Scientist: The target is a flavin reductase from Actinomycetes, with this sequence: MIGTRIDPGILRRVLGQFATGIVVVTAHTDDGLPVGMTVNSFCSVSLEPPLVLFCVSRASRLHPVFTAAPAFAVNVLGEAQRELSLAFARPGLDRFGTLSHRSGAGGVPLLPGALAVVTCTTASVTEAGDHDIVLGRVTELDCDPRSLADPLVFYGGAYRRLASRHADWWTAFS

The starting minibinder is: GPPTPKQDKQLIKGLIAVQEEAVANGEQNLTEDQAVARLKRHLAGTTVTEEQMRDVLRDFQDALS

Modelled complex:
Amino acid sequence: MIGTRIDPGILRRVLGQFATGIVVVTAHTDDGLPVGMTVNSFCSVSLEPPLVLFCVSRASRLHPVFTAAPAFAVNVLGEAQRELSLAFARPGLDRFGTLSHRSGAGGVPLLPGALAVVTCTTASVTEAGDHDIVLGRVTELDCDPRSLADPLVFYGGAYRRLASRHADWWTAFS
Amino acid sequence: GPPTPKQDKQLIKGLIAVQEEAVANGEQNLTEDQAVARLKRHLAGTTVTEEQMRDVLRDFQDALS
């Protein structure tokens, strides 16, 4: 076998069959500038200790920020937040100049209207090919238990809605 | 060059429209050329350039995999 390589486009298409939520990861630069980055590479890791991770591309202009940041927040997006997701997918524009936000532990920016916010200290950064895995130890949780909003979903290369909050297989059996 | 704030808002709304059209048609994983062609329809009459359309599509692809 010589030079066989998985086509990145095919890999992305296949991985896109694994439906995910969408998050914006937020932090500060060394000199206190708030930044945010849209990803779907978020995962729970451990309950005790409480650990989560996300991945950052080594080609991202924000890679040095997120790999050096001592703290960050994960802002879980709702279905009404597609524009916010697109805004933070595009580095190089000041998104916080016109966006109100609040501060979490360590002063980390927290985005308004998120379904949930997970605030972390950075536990480790691990090289993994063309990305680094950023592991966070959870220090604060925020989630409105009264929220009826659905998550913003990514599936098949596009933003998606949950089909119905009330449709389920057992309703079909009743 | 980089988009103005007005062009940026137009690009974001155009991207949403292209994605909604693709979902409605049962389409997955449009090529860049297919997506640009649709963005041009949604952004007709604006000052947004094709280079700006391609840049935003690549940023979106890089952010969400």

Colleague: Every structure and binding outcome here is predicted from modeled complexes, not measured.

Scientist: Compare the candidate carrying Asp8Arg, Phe60Tyr and Ser65Asp with the starting design: which binds more tightly?

Colleague: The starting design, by a wide predicted margin, so it remains the working design. Its Asp8 forms salt bridges with target Arg90 and Arg95, Phe60 nestles against target Leu86, Phe154 and Tyr159, and Ser65 hydrogen-bonds through its backbone to target Asn40. The candidate cannot be placed reliably. Arginine facing arginines may be repelled, but no edit is isolated.

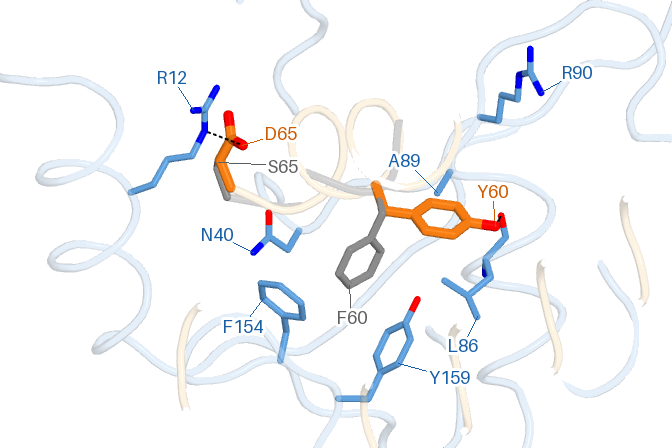
Phe60Tyr and Ser65Asp near target Asn40, Leu86, Phe154 and Tyr159, with old side chains gray, new ones orange and target residues blue. Here and below, any dashes link polar atoms that lie close in one sampled model; the text counts only contacts that most of the models share.

Scientist: What do Pro3Ala, Ile12Ala and Gln19Met do to recognition?

Colleague: Predicted recognition improves, and this becomes the working design. Ala3 gives up a marginal contact, and Ala12 keeps target Leu86 but leaves Glu83 and Ala87. Met19 lies against target Ala158 and Tyr159, without glutamine's hydrogen bond to the Tyr159 backbone. Elsewhere, binder Asn29 gains a backbone hydrogen bond to target Gly156. Methionine may suit its nonpolar neighbors, though the edits share the credit.

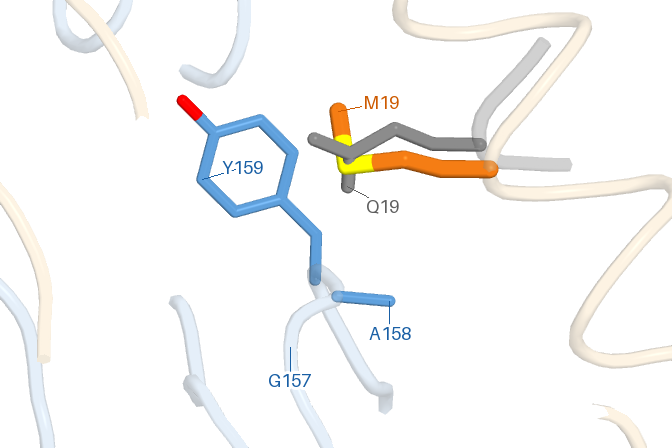
Gln19Met beside target Ala158 and Tyr159.

Scientist: Is the candidate with Asp8Glu, Phe60Lys and Ser65Ala stronger or weaker?

Colleague: Weaker, by prediction, so it is dropped. Glu8 pairs with target Arg90 but not Arg95, and Ala65 keeps the backbone bond. Lys60 touches target Leu86 and hydrogen-bonds to the Gly157 backbone, but leaves Phe154 and Tyr159. Losing that aromatic contact is a plausible cost.

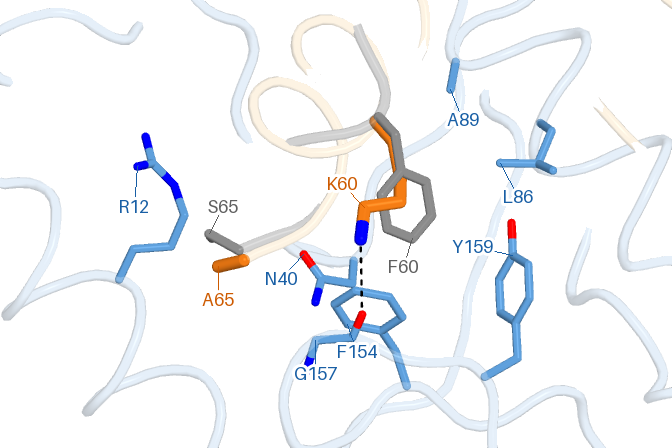
Phe60Lys and Ser65Ala near target Asn40, Leu86, Phe154, Gly157 and Tyr159.

Scientist: How do Val23Ser, Asn29Asp and Phe60Asn change affinity?

Colleague: They probably lower it greatly, and are discarded. Binder Val23 rests against target Arg160, Asn29 against Arg13, and Phe60 against the hydrophobic patch around Leu86. The candidate has no dependable modeled position, so I can only suspect the loss of nonpolar surface.

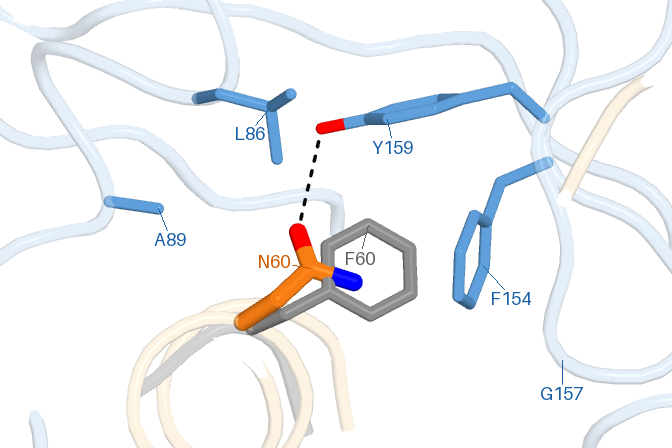
Phe60Asn beside target Leu86, Phe154 and Tyr159.

Scientist: Which binds more tightly, the Met19Ser candidate or the working design?

Colleague: The working design is predicted to, so methionine stays. Serine hydrogen-bonds to the backbone of target Tyr159 but no longer covers Ala158 and Tyr159. This suggests that filling the space matters more here than making that bond.

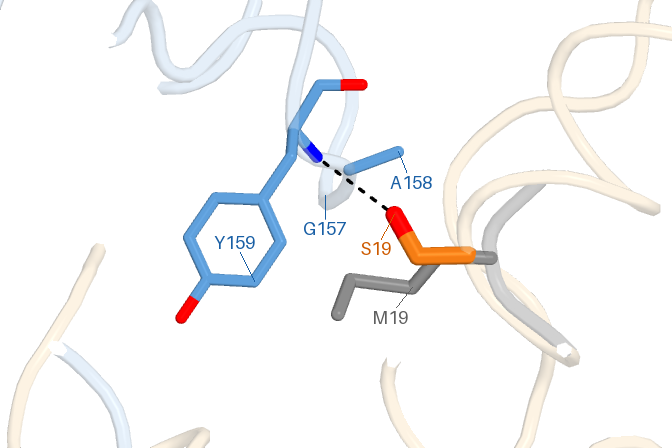
Met19Ser beside target Ala158 and Tyr159.

Scientist: Can you help me understand the effect of Asp8Glu alone?

Colleague: Recognition is predicted to improve, and Glu8 joins the working design. On the first helix, aspartate pairs with target Arg90 and Arg95, while glutamate pairs only with Arg90, so the contacts don't explain the gain. The result does point to Phe60Lys or Ser65Ala as the earlier liability.

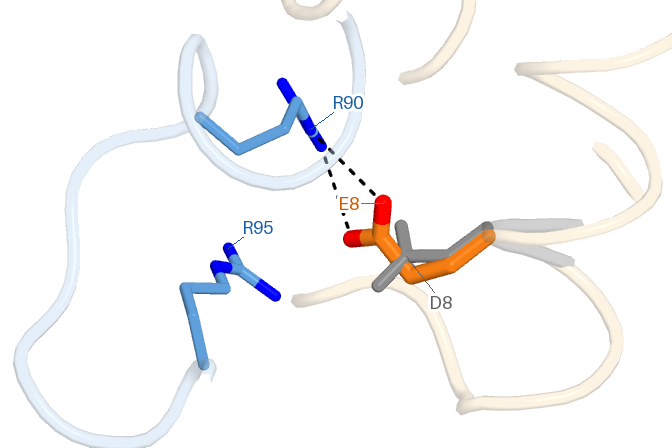
Asp8Glu beside target Arg90 and Arg95.

Scientist: Does Ser65Ile make a stronger or weaker binder?

Colleague: Neither; it is predicted to be about on par, and serine stays. The binder's terminal residue keeps its backbone bond to target Asn40, which needs no particular side chain. Isoleucine adds contact with target Leu15, and binder Gln61 and Leu64 gain backbone bonds to target Arg12, but Ala12 and Leu64 lose some nonpolar contact.

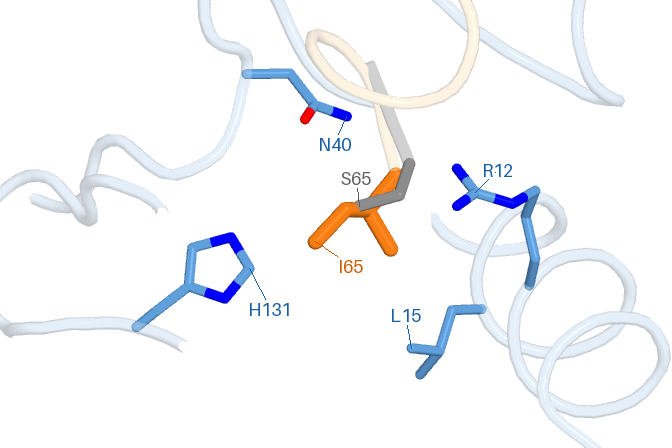
Ser65Ile near target Arg12, Leu15 and Asn40.

Scientist: What happens to affinity with Lys13Glu, Val23Glu and Ala63His?

Colleague: It probably falls sharply, and none is kept. Binder Lys13 only grazes target Glu83, Val23 meets Arg160, and Ala63 tucks against Ala89. No trustworthy complex emerges for the candidate. Histidine might crowd alanine's spot, or Glu13 might repel target Glu83, but neither idea is tested separately.

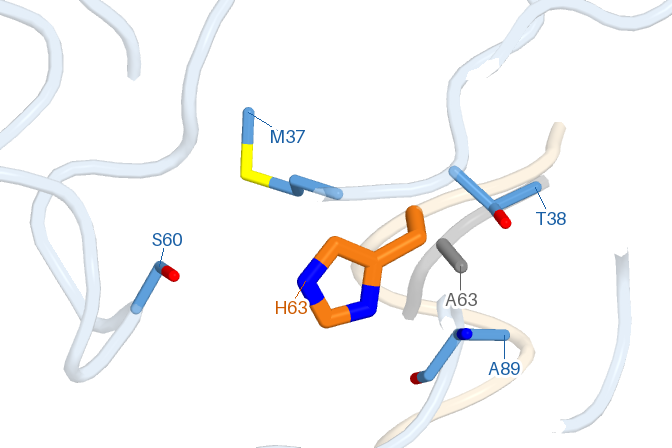
Ala63His near target Met37, Thr38 and Ala89.

Scientist: Between Asn29Leu and the working design, which holds the target more tightly?

Colleague: The predictions favor the working design, so asparagine stays. Leucine in this binder loop touches target Arg13 and Gly156, but the backbone-to-backbone bond with Gly156 disappears. Asparagine may favor a loop shape that allows it.

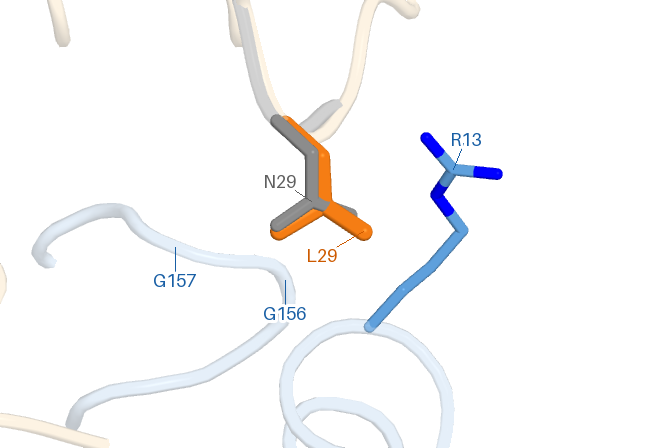
Asn29Leu beside target Arg13 and Gly156.

Scientist: How do Lys13Ala, Glu20Asp and Val56Leu affect recognition?

Colleague: It improves in the prediction, and all three enter the working design. Ala13 has no lasting target contact, Asp20 preserves the salt bridge with target Arg82, and Leu56, like valine, leans on target Arg90. Meanwhile binder Gln28 gains a hydrogen bond and close contact with target Tyr155, and Asn29 settles against Gly156. A better-seated loop may be the benefit, though I can't assign it to one edit.

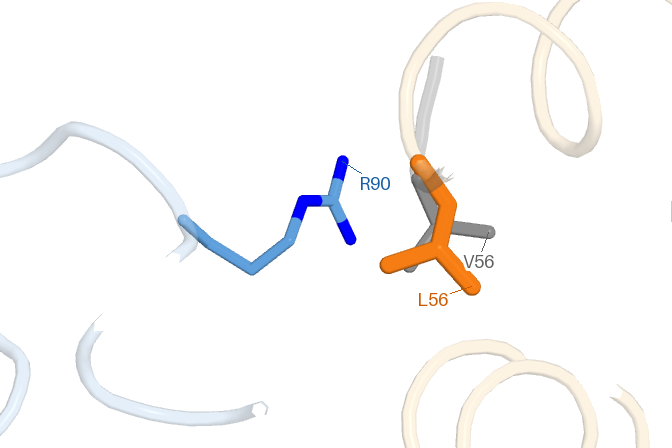
Val56Leu beside target Arg90.

Scientist: On this background, is Ser65Ile stronger or weaker?

Colleague: Predicted binding is again about level, so serine remains. Isoleucine reaches target Leu15, the backbone bond to Asn40 persists, and binder Leu64 gains a backbone bond to target Arg12. Extra contacts at this end seem to offer little.

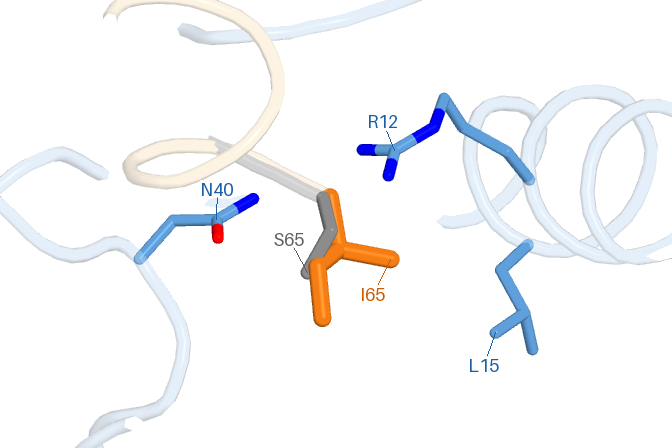
Ser65Ile near target Arg12, Leu15 and Asn40.

Scientist: How does affinity respond to Ile16Asp, Asn29Thr and Leu64Tyr?

Colleague: It probably drops steeply, and the edits are set aside. Binder Ile16 lies across target Arg82, Glu83 and Leu86, Asn29 holds Gly156, and Leu64 fills a pocket lined by target Ile22, Thr38, Val39, Asn40, Phe154 and Tyr159. The candidate's placement is too uncertain to read. A charge beside target Leu86 or a hydroxyl in that pocket could be costly, as could disturbing the loop.

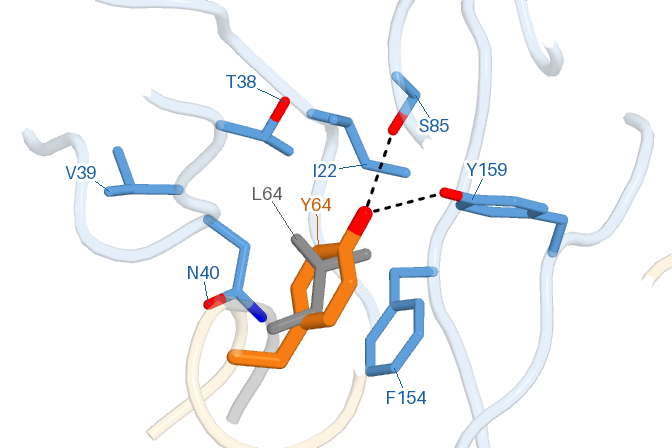
Leu64Tyr among target Ile22, Thr38, Val39, Asn40, Phe154 and Tyr159.

Scientist: Compare Gln61Trp with the working design: which binds more tightly?

Colleague: Neither; they look equivalent in the model, and glutamine stays. Tryptophan swaps contact with target Arg12 for a hydrogen bond to the Gly157 backbone. Binder Asp62 gains a salt bridge with target Arg12, while Leu64 loses touch with Tyr159. The changes may cancel.

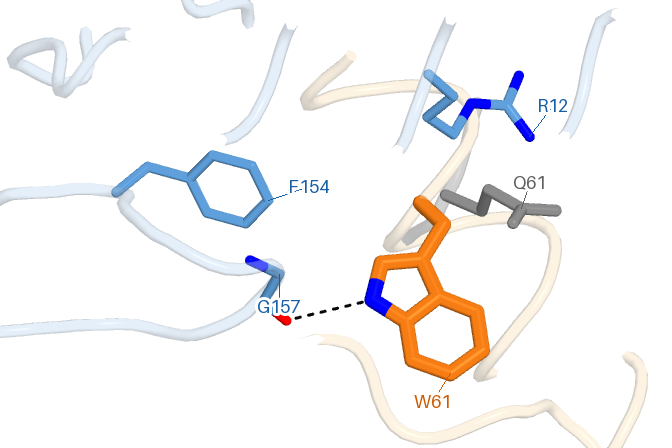
Gln61Trp near target Arg12, Phe154 and Gly157.

Scientist: What is the effect of Lys6Glu, Glu8Asp and Ala12Ile on recognition?

Colleague: Predicted recognition suffers badly, so they are not adopted. Position 6 has no regular target contact either way. Asp8 adds target Arg95 and Leu93 to its Arg90 pairing, and Ile12 spreads over target Glu83, Leu86 and Ala87. Yet binder Gln28 loses target Tyr155 and Gly156. Perhaps a closer fit along the first helix comes at the loop's expense.

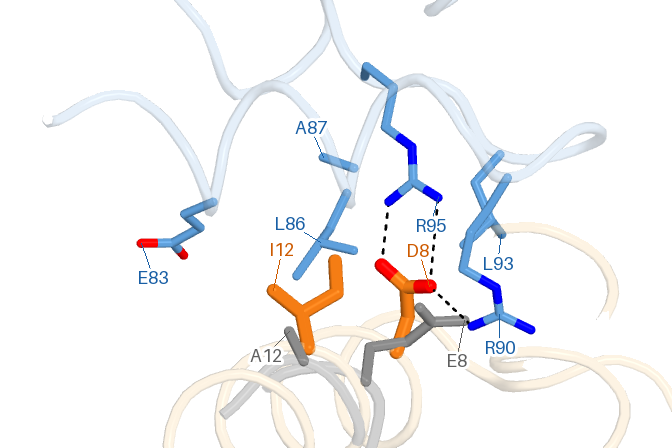
Glu8Asp and Ala12Ile near target Glu83, Leu86, Ala87, Arg90, Leu93 and Arg95.

Scientist: Is the candidate with Ile16Leu, Gln28Glu and Leu64Phe stronger or weaker?

Colleague: About on par, by prediction, and the working design stands. Leu16 keeps isoleucine's partners and adds target Tyr159. Glu28 still hydrogen-bonds to target Gln17, but trades Tyr155 for a salt bridge with Arg160. Phe64 occupies the pocket without touching target Val39. Each edit keeps roughly the same shape or nonpolar character, which may explain the tolerance.

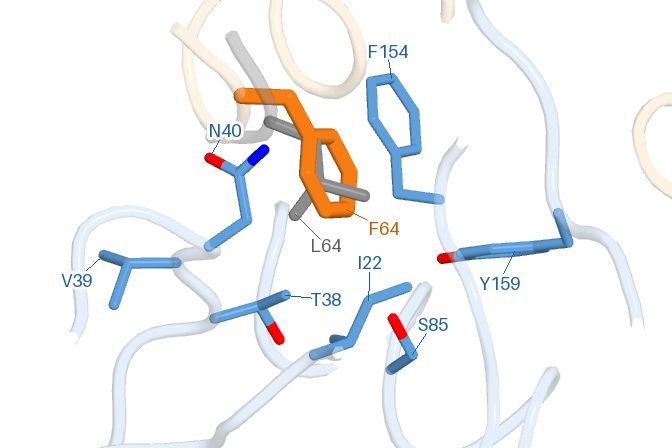
Leu64Phe among target Ile22, Thr38, Val39, Asn40, Phe154 and Tyr159.

Scientist: How does Leu64Phe alone change affinity?

Colleague: It probably leaves it unchanged, so leucine stays. The ring keeps the pocket contacts except target Val39, and binder Ser65 loses its bond to target Asn40. The pocket apparently accepts a larger hydrophobic group without rewarding it.

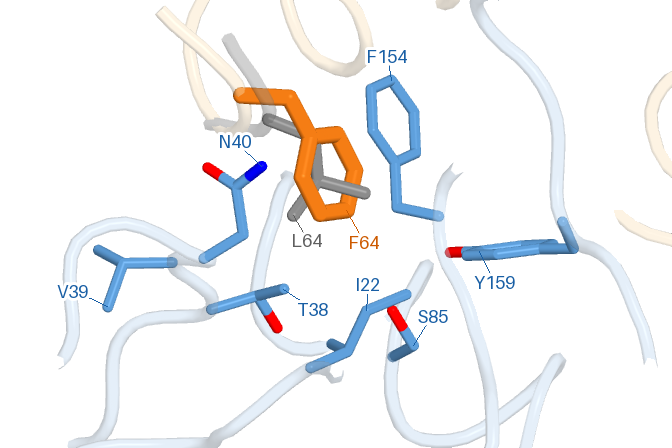
Leu64Phe on its own among target Ile22, Thr38, Val39, Asn40, Phe154 and Tyr159.

Scientist: Which binds more tightly, the working design or a candidate with Glu8Asp, Asp20Asn and Phe60Leu?

Colleague: The working design is expected to, and it stays. Asp8 still pairs with target Arg90, but neutral Asn20 loses the Arg82 salt bridge, and Leu60 reaches Leu86 without Phe154 or Tyr159. Either loss could matter, as could undoing the helpful Asp8Glu.

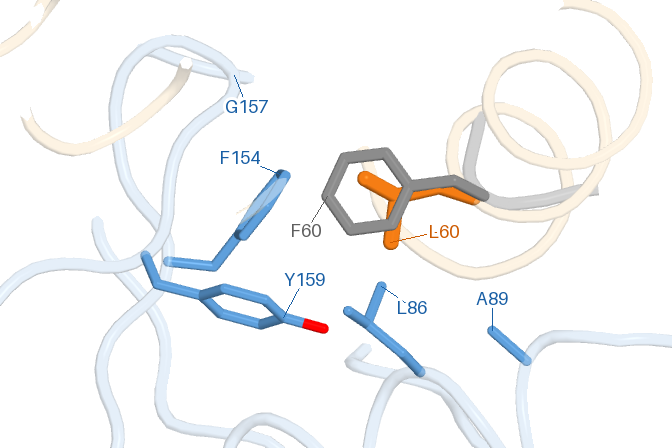
Phe60Leu beside target Leu86, Phe154 and Tyr159.

Scientist: What do Glu8Gln, Ala12Arg and Asn29Glu mean for recognition?

Colleague: It suffers in the prediction, and they are left out. Arg12 gains a salt bridge with target Glu83 and contact with Leu86 and Ala87. However, Gln8 merely brushes target Arg90, Glu29 loses the Gly156 bond, and binder Gln28 lets go of target Gln17 and Tyr155. The new charge pair apparently cannot offset those losses.

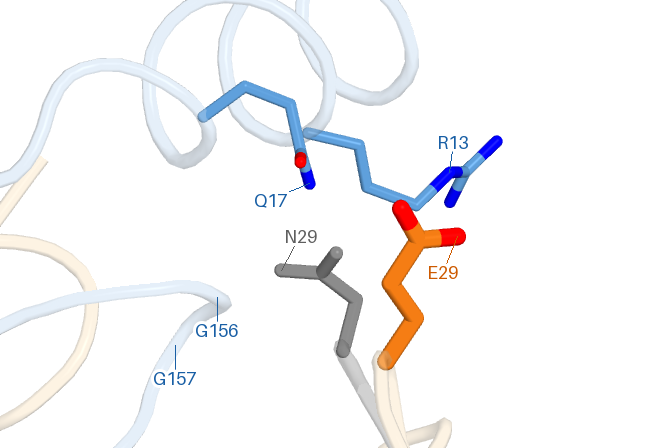
Asn29Glu near target Arg13, Gln17 and Gly156.

Scientist: Which design comes out best overall?

Colleague: The one carrying Pro3Ala, Asp8Glu, Ile12Ala, Lys13Ala, Gln19Met, Glu20Asp and Val56Leu. It has a confidently modeled interface and is predicted to bind far better than the start. Its sequence is: GPATPKQEKQLAAGLIAVMDEAVANGEQNLTEDQAVARLKRHLAGTTVTEEQMRDLLRDFQDALS

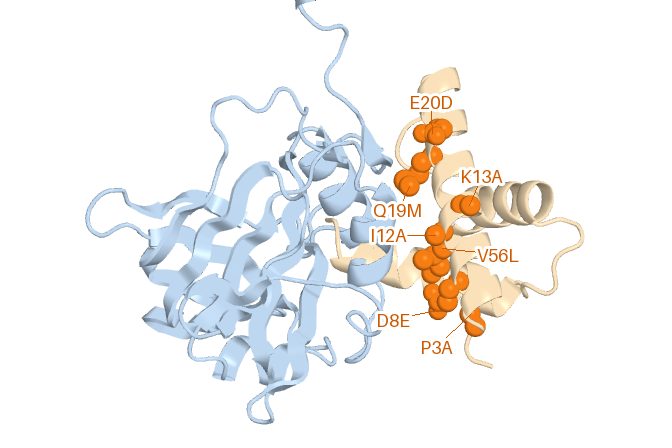
The whole final complex, with the target pale blue, the binder pale orange and side chains that differ from the start as orange spheres.

Scientist: So what does this target want from a binder?

Colleague: The predictions favor a hydrophobic center with acids alongside it. Binder Leu15, Ile16 and Phe60 gather around target Leu86, and Phe60 also reaches Phe154 and Tyr159. Binder position 64 takes leucine or phenylalanine in the pocket by target Ile22, and position 19 prefers methionine to serine against target Ala158 and Tyr159. Binder Glu8 and Asp59 pair with target Arg90, which Leu56 also touches, and Asp20 pairs with target Arg82. In the binder's loop, Gln28 and Asn29 hold the target's Tyr155 and Gly156.

The predictions argue against replacing binder Asn29 with leucine or shortening Met19 to serine. Replacing Phe60 or Val23, neutralizing the acids at 8 and 20, and enlarging Ala12 or Ala63 also look risky, though those edits only appear in combinations. Extra bulk at binder positions 61 and 65 brings no predicted gain.